Q: What chemical problem does this site pose? The target is the head-tail adaptor of bacteriophage SPP1, the protein that joins the phage's head to its tail, and the binder is a nanobody. Both are numbered sequentially along the chains shown.
Target: MAVSQSATITAANTFTTPIQIIGWYNVSISRPSGVVGTLGGTTATVQRSFDNGVTWLDLKQWIVTAEEYGFEPEGSLIRVGVKTAQYVLSVNVRIGHEGGMTK
Starting nanobody: DVQLVESGGGLVQPGGSLRLSCAYSGSIYIPYIVDWYRQAPGKERELVAGIIYNFLTGADSTNYADSVKGRFTISRDSAKNTVYLQMNSLKPEDTAVYYCNALVVVRGKEYLYWGQGTQVTVSS

Backbone model:
């Protein structure tokens, strides 16, 4: 099942609901205004978990707006958000399964 | 180290114009992105306008928040190490402290810098 999770992040240590991804996924990091540029000091982070959300590992971070994709060959839980001490201004984030195989 | 200094703020009447300057120094690298933010009392800082240097073409690309499109123009004078925000047709809702924010890339690493801010007051 295709699943996407999005959020407007308005506080530190805040992430989208995790989704299980194997294969390709899309990441969108944007400002609520829609203007391309910096995130005003906020760092957005995509994280993975191999232990059902007990521990989280950073995959990639952004300090600017971005439209990118990634690939999870063995499958993991994925979330996107803002880590503790990395929030300054609100940011819109989205992570979506692009319709590849589940499991 | 990199320093950003904003100037050009002041008091103007509605319909007036101001030009803000963001002068950058302390690095041999041209900032990849320079954004103008503003913060009105009691509100979060918001992105107003940005200028992005395209290293492949040597051209700048610009973008604006919807609330300022057609009234504000961002530009760069690389010879003066300065980014400008020309603000025309000013409205009371443009009243804010304006900040510049620069992304500098040094040997593949990205660094963000903020200026101190300059006050713009639009009042009749």
């Amino acid at each position: 099942m295709a699943v996407s999770q999005s959020a407007t992040i308005t506080a530190a240590n805040t992430f989208t609901t995790p989704i299980q991804i194997i294969g390709w996924y899309n990441v969108s990091i944007s400002r609520p205004s829609g203007v391309v540029g910096t995130l005003g000091g906020t760092t957005a982070t995509v994280q993975r978990s191999f232990d059902n959300g007990v521990t989280w590992l950073d995959l990639k971070q952004w300090i600017v707006t971005a439209e990118e994709y990634g690939f999870e060959p063995e499958g993991s839980l994925i979330r996107v958000g803002v880590k503790t001490a990395q929030y300054v201004l609100s940011v819109n984030v989205r992570i979506g399964h692009e319709g590849g195989m589940t499991k | 180290d990199v320093q950003l200094v904003e100037s050009g703020g002041g008091l103007v009447q509605p319909g007036g114009s101001l030009r803000l300057s963001c002068a950058y120094s302390g690095s041999i690298y041209i900032p990849y992105i320079v954004d103008w933010y503003r913060q009105a009392p009691g509100k979060e800082r918001e992105l107003v306008a940005g200028i992005i240097y395209n290293f492949l073409t040597g051209a700048d690309s610009t973008n604006y928040a919807d609330s300022v499109k057609g009234r504000f123009t961002i530009s760069r004078d690389s010879a003066k190490n300065t980014v400008y925000l020309q603000m025309n047709s000013l409205k009371p809702e443009d009243t804010a402290v304006y900040y510049c924010n620069a992304l500098v890339v040094v040997r593949g690493k990205e660094y963000l810098y903020w200026g101190q801010g300059t006050q713009v007051t639009v009042s009749s």

A: The site is made of loops, and it is mixed. V35, V36, L39, I63, V64, V88 and L89 offer greasy surface, while R31, T38, Y87 and S90 bring polar groups, and G37, G40 and G41 leave backbone exposed. A binder has to cover the first kind without stranding the second. In the starting nanobody, D35 in CDR1 hydrogen-bonds to the target's T38, side chain and backbone, and framework E44 hydrogen-bonds to Y87 and S90. I33 in CDR1 and L103, E110 and L112 in CDR3 lie against T38, I63 or V64. All of this is computed, structures and outcomes alike: a model judges the interface, and nothing has been measured.

Q: Take the starting design as the baseline, and change two CDR3 residues together, N101V+E110I. True or false: the variant would outperform the baseline in predicted binding?

A: True, it is predicted to outperform it, and it becomes the baseline. N101 hydrogen-bonds to the target's T38, and V101 only grazes that residue. At 110, glutamate and isoleucine both sit against I63, but isoleucine is the greasy match, which may help. The binder's D35 and L103 also gain contact with T38, and W114 with L89. The two substitutions come together, so neither earns the credit alone.

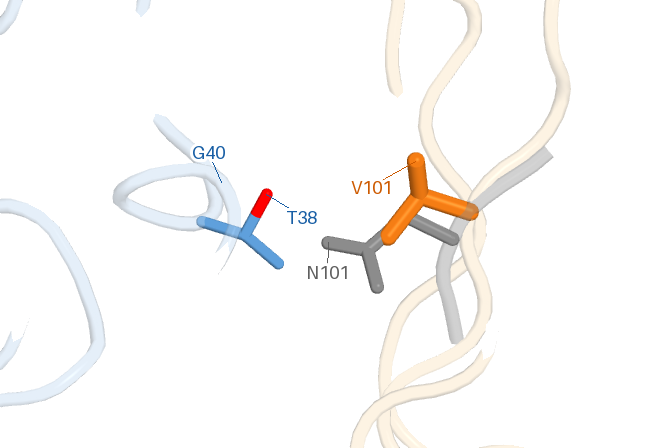
N101V near the target's T38 and G40, with the old side chain in gray, the new one in orange and the target's residues in blue. Only one of the repeated predictions is pictured each time, with dashes for its possible hydrogen bonds; the discussion ignores those that don't recur across predictions.

Q: Now shorten two side chains, I33V in CDR1 and L112V in CDR3. If the baseline acquires I33V+L112V, which way does predicted binding move?

A: Downward, most likely, and by a large margin, so the baseline stays. I33 and L112 both rest against the target's T38. Valine is smaller than either, so the pair may fill the space less well. The model finds no dependable placement for the variant, which leaves no new contacts to compare and no way to divide the blame.

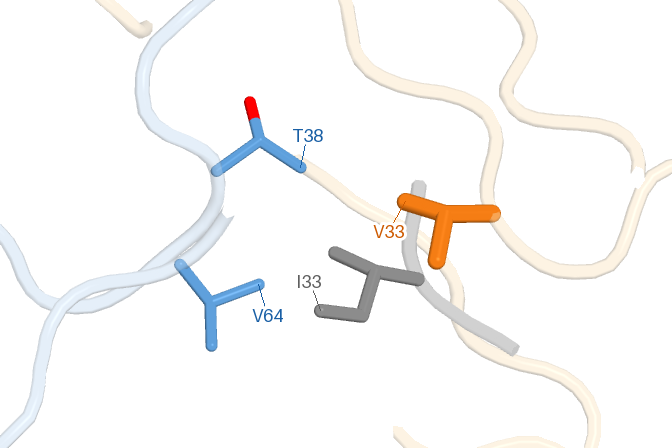
I33V beside the target's T38 and V64.

Q: Consider L112Y alone, which puts an aromatic ring with a hydroxyl in CDR3. Is it predicted to be affinity-enhancing, affinity-reducing or affinity-neutral?

A: Affinity-reducing, by prediction, and the baseline is kept. L112 touches only T38 of the target. Y112 touches T38, G40 and G41 and hydrogen-bonds to the backbone of both glycines, so locally it has more contacts. The one listed loss is W114's contact with L89. That may be part of the cost, but the contacts don't really account for the result.

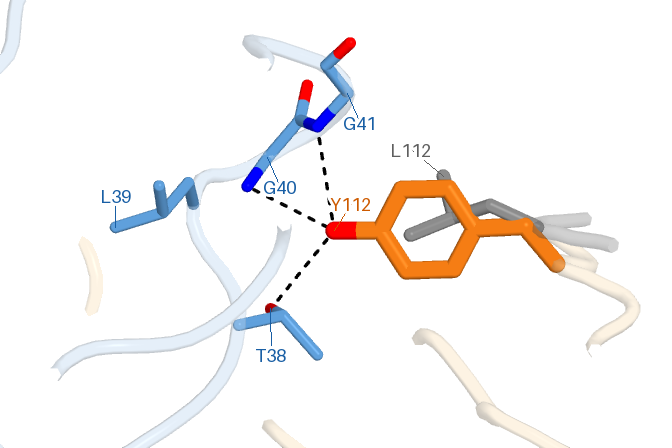
L112Y with the target's T38, L39, G40 and G41.

Q: Next, I52Y in CDR2 joins V101E in CDR3. True or false: I52Y+V101E strengthens predicted binding to the target?

A: False; predicted binding gets far weaker, and the baseline is unchanged. Both residues are marginal beforehand, I52 grazing the target's V36 and V101 grazing T38. The variant brings in a bulky ring and a negative charge, and either could be at fault. The model offers no trustworthy pose, so the contacts can't say which.

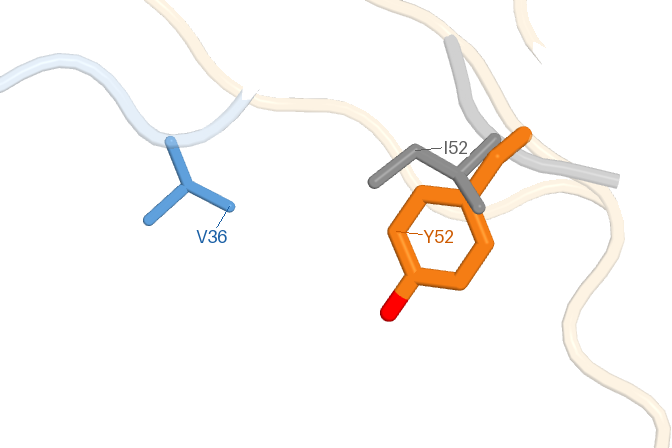
I52Y near the target's V36, with the variant laid onto the earlier design's pose.

Q: Back at CDR3, L112I swaps leucine for its isomer. True or false: this variant would outperform the baseline?

A: False, it is predicted to underperform badly, and it isn't carried forward. L112 sits against the target's T38, whereas I112 loses that contact and only brushes I63. The two side chains are equally greasy and equal in size, so the likelier culprit is shape: isoleucine branches right beside the backbone.

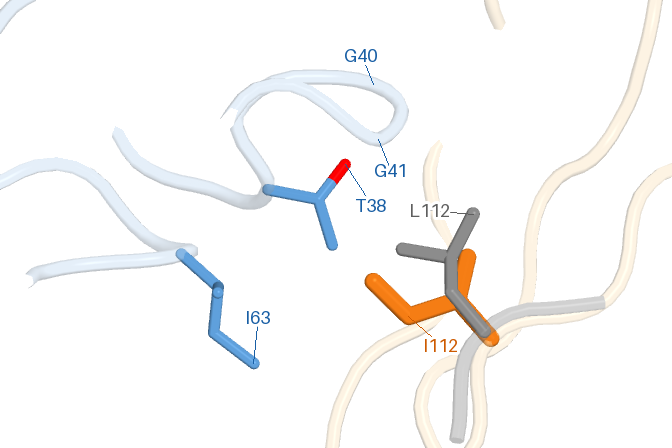
L112I with the target's T38, G40, G41 and I63.

Q: Suppose the baseline acquires I33L in CDR1 and I110Y in CDR3. Which direction would predicted binding move?

A: Downward, most likely, and steeply; the baseline stands. Before the change, I33 rests against the target's T38 and I110 against I63. Afterward the model can't place the binder with confidence. Tyrosine is larger and more polar than isoleucine, which may not suit the spot by I63, but I33L arrives with it and the two can't be separated.

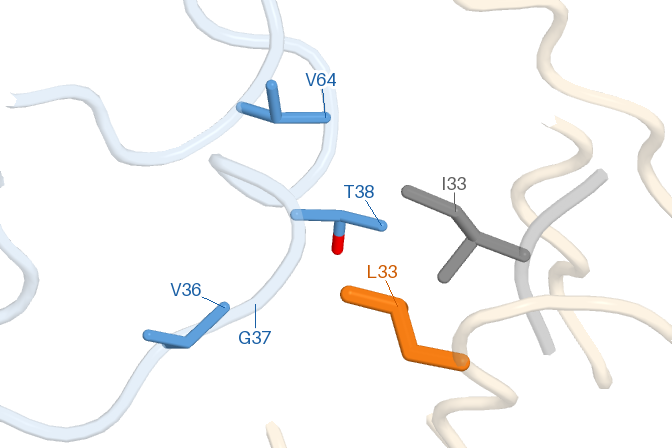
I33L beside the target's V36, G37, T38 and V64.

Q: Try I28T in CDR1 with V101N in CDR3, which restores the starting residue at 101. How would you categorise I28T+V101N: affinity-enhancing, affinity-reducing or affinity-neutral?

A: Affinity-neutral, by prediction, so the baseline is retained. Residue 28 has no lasting contact with the target in either form. N101 regains its hydrogen bond to T38, while D35 loses some contact with T38 and W114 loses L89. A polar contact gained against others lost may explain the near tie.

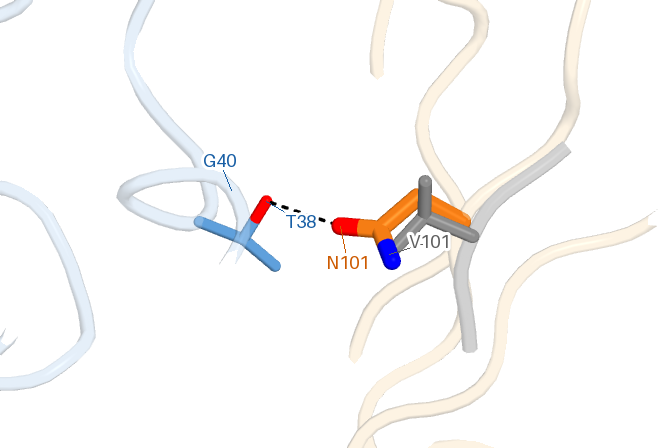
V101N near the target's T38 and G40.

Q: D35N in CDR1 keeps the side chain's size and polarity but removes its negative charge. True or false: it strengthens predicted binding?

A: False; predicted binding gets much weaker, and D35 stays in the baseline. D35 hydrogen-bonds to the target's T38, both side chain and backbone, and lies against it too. With N35 no reliable pose emerges. As this is a single substitution of nearly equal size, the lost charge is the likeliest reason.

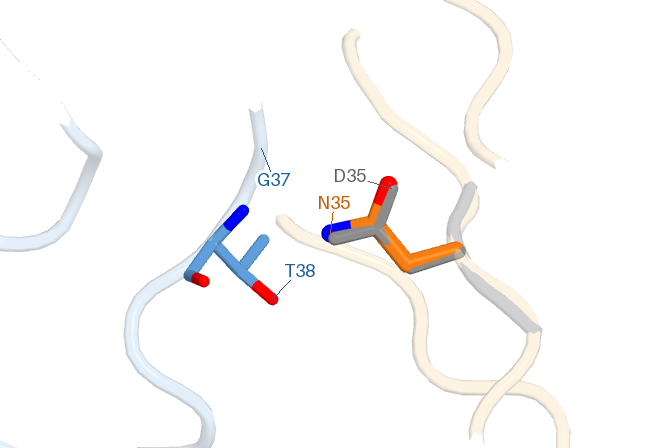
D35N by the target's G37 and T38, with the variant laid onto the earlier design's pose.

Q: L112Q replaces a greasy CDR3 side chain with a polar one. True or false: this variant would outperform the baseline?

A: True, it is predicted to outperform it, and Q112 joins V101 and I110 in the baseline. L112 sits against the target's T38, and Q112 moves to I63. Elsewhere I33 shifts from T38 to G37, D35 forms a salt bridge with R31, and Y37 hydrogen-bonds to R31. E44 gives up its hydrogen bonds to S90. The new pairing of opposite charges, D35 with R31, may outweigh that loss.

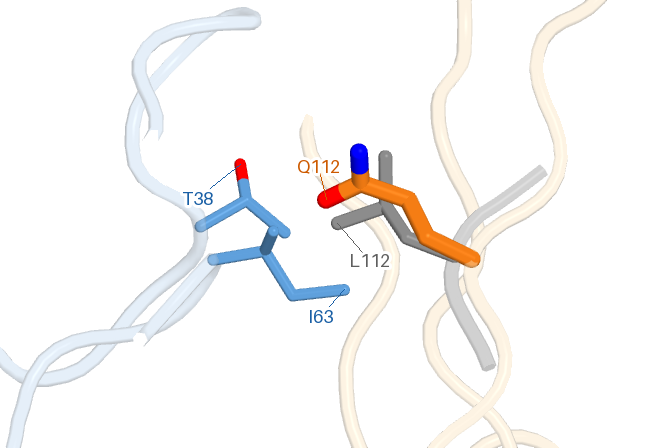
L112Q with the target's T38 and I63, the old binder laid onto the new pose.

Q: From this baseline, Q112T puts a smaller polar side chain at the same place. Which way does predicted binding move?

A: Downward, most likely, and far down, so Q112 remains. Q112 rests against the target's I63, and T112 scarcely reaches it, as its smaller size would suggest. The contacts with R31 made by D35 and Y37 vanish, I33 returns from G37 to T38, and E44 recovers its hydrogen bonds to S90. Those recoveries don't make up the difference.

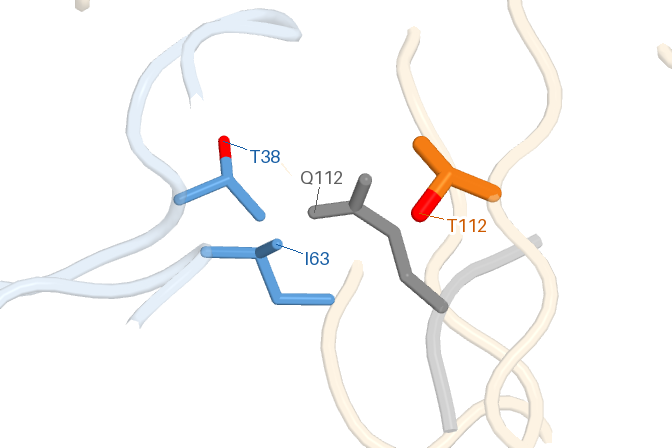
Q112T beside the target's T38 and I63.

Q: Two CDR1 substitutions come next, Y32F+D35K. Affinity-enhancing, affinity-reducing or affinity-neutral?

A: Strongly affinity-reducing, by prediction; the baseline holds. Y32 only skims the target's V36. D35 bonds to T38 and forms the salt bridge with R31, and lysine would set a positive charge near that arginine. Repulsion is a reasonable inference, though the model gives no firm pose and Y32F may contribute.

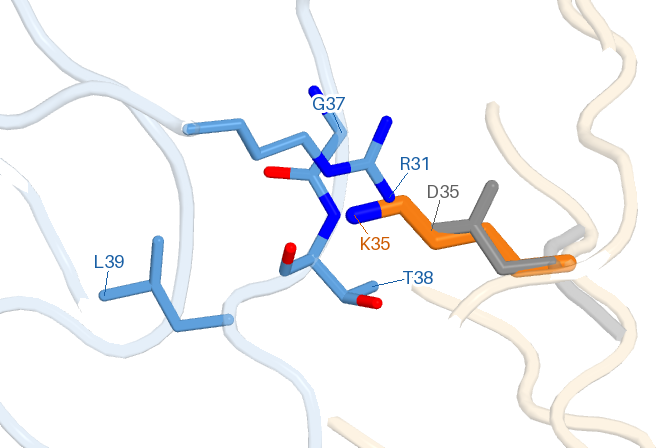
D35K among the target's R31, G37, T38 and L39, with the variant laid onto the earlier design's pose.

Q: I52L in CDR2 goes with I110T in CDR3. True or false: I52L+I110T strengthens predicted binding?

A: False; predicted binding is essentially unchanged, and the baseline keeps both isoleucines. I52 sits against the target's V36, and L52 just grazes it. I110 has slight contact with I63 and V64, whereas T110 rests more firmly on I63. A small loss in one place and a small gain in the other would fit the tie.

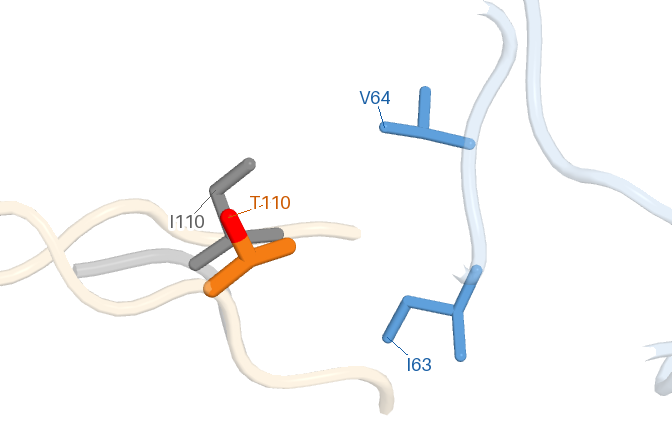
I110T near the target's I63 and V64.

Q: Now I33L+D35Y, both in CDR1. Would this variant outperform the baseline, true or false?

A: False, it is predicted to underperform by a wide margin, and the baseline is unaltered. I33 rests against the target's G37, while D35 holds T38 and pairs with R31. Tyrosine carries no negative charge to pair with R31, a likely part of the cost. Without a credible pose, the share owed to I33L stays unknown.

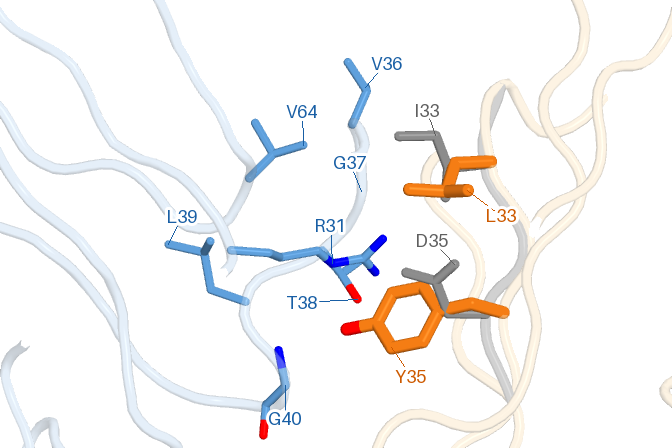
D35Y and I33L with the target's R31, V36, G37, T38, L39, G40 and V64, the variant laid onto the earlier design's pose.

Q: I33Y alone places a large aromatic side chain in CDR1. If the baseline acquires it, where does predicted binding go?

A: Downward, most likely, and sharply, so I33 stays. I33 touches the target's G37 in the baseline, where residue 112 is glutamine. The model settles on no convincing pose for Y33, so no contacts explain the drop. Tyrosine's bulk may be hard to fit in this setting.

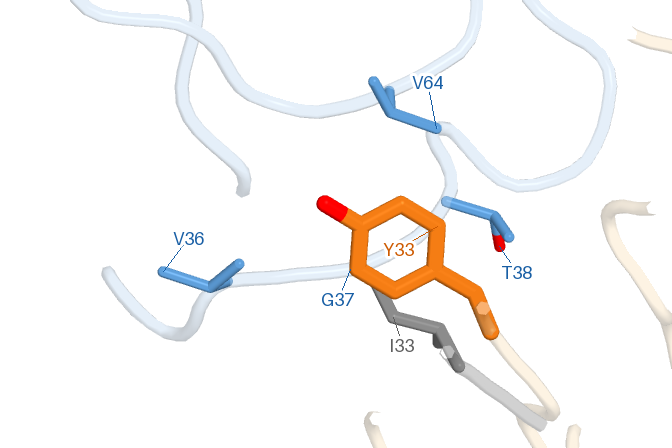
I33Y beside the target's V36, G37, T38 and V64.

Q: D35I in CDR1 is paired with I110F in CDR3. How do you categorise it?

A: Affinity-reducing, by prediction, and severely so; the baseline is not replaced. Isoleucine can neither hydrogen-bond through its side chain to the target's T38 nor pair with R31, as D35 does. I110 has only slight contact with I63 and V64, so the loss of D35 looks the likelier cause. The pose is too uncertain to rule out F110.

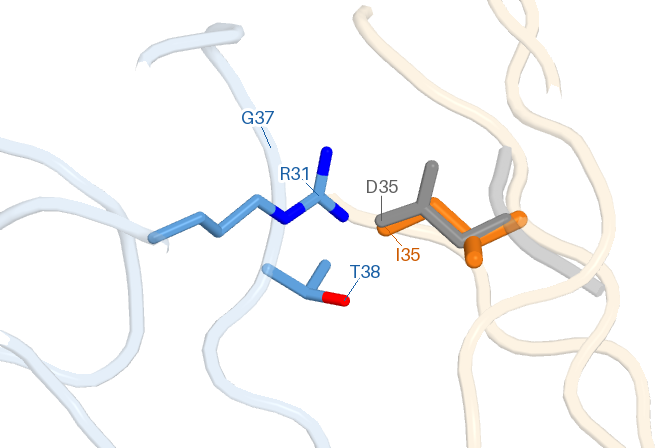
D35I near the target's R31, G37 and T38, with the variant laid onto the earlier design's pose.

Q: G50A adds a single methyl group in CDR2. True or false: it strengthens predicted binding?

A: False; predicted binding gets far weaker, and G50 is kept. G50 has no steady contact with the target, and A50 merely grazes V36 and G37. Yet D35 and Y37 lose their contacts with R31, and R45 loses its hydrogen bond to the backbone of G40. L47 does gain contact with V35. Even a methyl group may be too much bulk here.

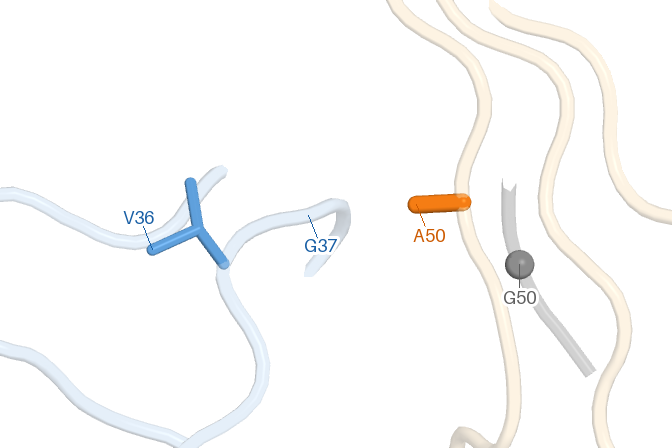
G50A by the target's V36 and G37.

Q: Finally for this exchange, I33Y+Q112L combines tyrosine in CDR1 with a return to leucine in CDR3. True or false: it would outperform the baseline?

A: True, it is predicted to outperform it, and it becomes the baseline. Y33 reaches the target's G37, T38 and V64, where I33 touches only G37. L112 covers T38, G40 and G41 in place of I63. E44 regains S90, while D35 and Y37 give up R31. Since I33Y alone fails beside Q112, the tyrosine seems to depend on its partner at 112.

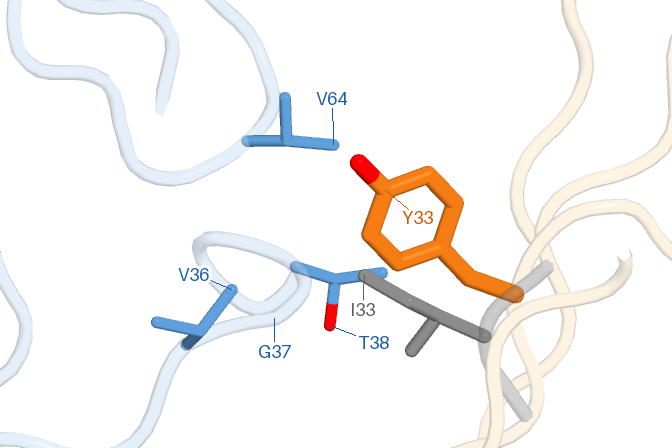
I33Y with the target's V36, G37, T38 and V64.

Q: Which design is the overall best, and how does it differ from the start?

A: It is this latest one, predicted to be far better than the starting nanobody. It differs by I33Y, N101V and E110I, with leucine back at 112.
Final nanobody: DVQLVESGGGLVQPGGSLRLSCAYSGSIYIPYYVDWYRQAPGKERELVAGIIYNFLTGADSTNYADSVKGRFTISRDSAKNTVYLQMNSLKPEDTAVYYCVALVVVRGKIYLYWGQGTQVTVSS

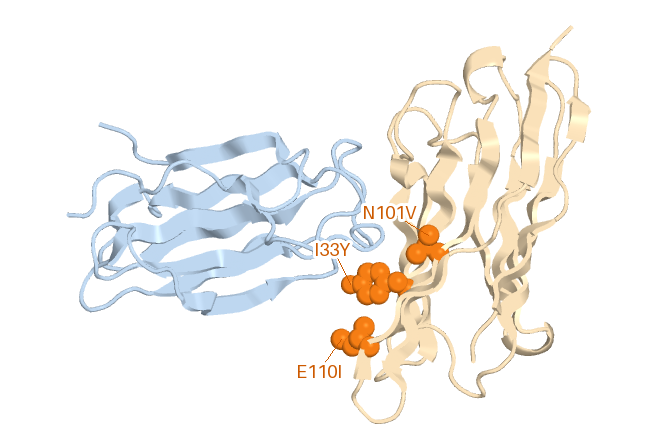
The whole final complex, with the target in pale blue, the binder in pale orange and the side chains that differ from the start as orange spheres.

Q: So what does this target want from a binder?

A: The predictions favor an acid at 35 above all. D35 meets the target's T38 in every baseline, and asparagine alone is expected to cost a great deal; lysine, tyrosine and isoleucine also do badly, though each comes with a second substitution.

Positions 33 and 112 are best chosen together. Tyrosine at 33 is favored with leucine at 112 and disfavored with glutamine there; isoleucine at 33 works with either. At 112, isoleucine and threonine, both branched beside the backbone, fare far worse alone, and tyrosine is worse despite its extra contacts.

Near the target's I63, position 110 accepts isoleucine, and threonine ties when paired with I52L. Tyrosine and phenylalanine appear only in failing pairs, so they are doubtful rather than excluded. Position 101 seems lenient between valine and asparagine, while glutamate is suspect. Glycine is the safe choice at 50.

The framework residues Y37, E44, R45, L47 and W114 also carry contacts, with E44 reaching the target's Y87 and S90. They are never varied here, so keeping them is prudent, not proven. The broader lesson is that more contacts don't guarantee a better prediction, and a side chain should be judged together with its neighbors.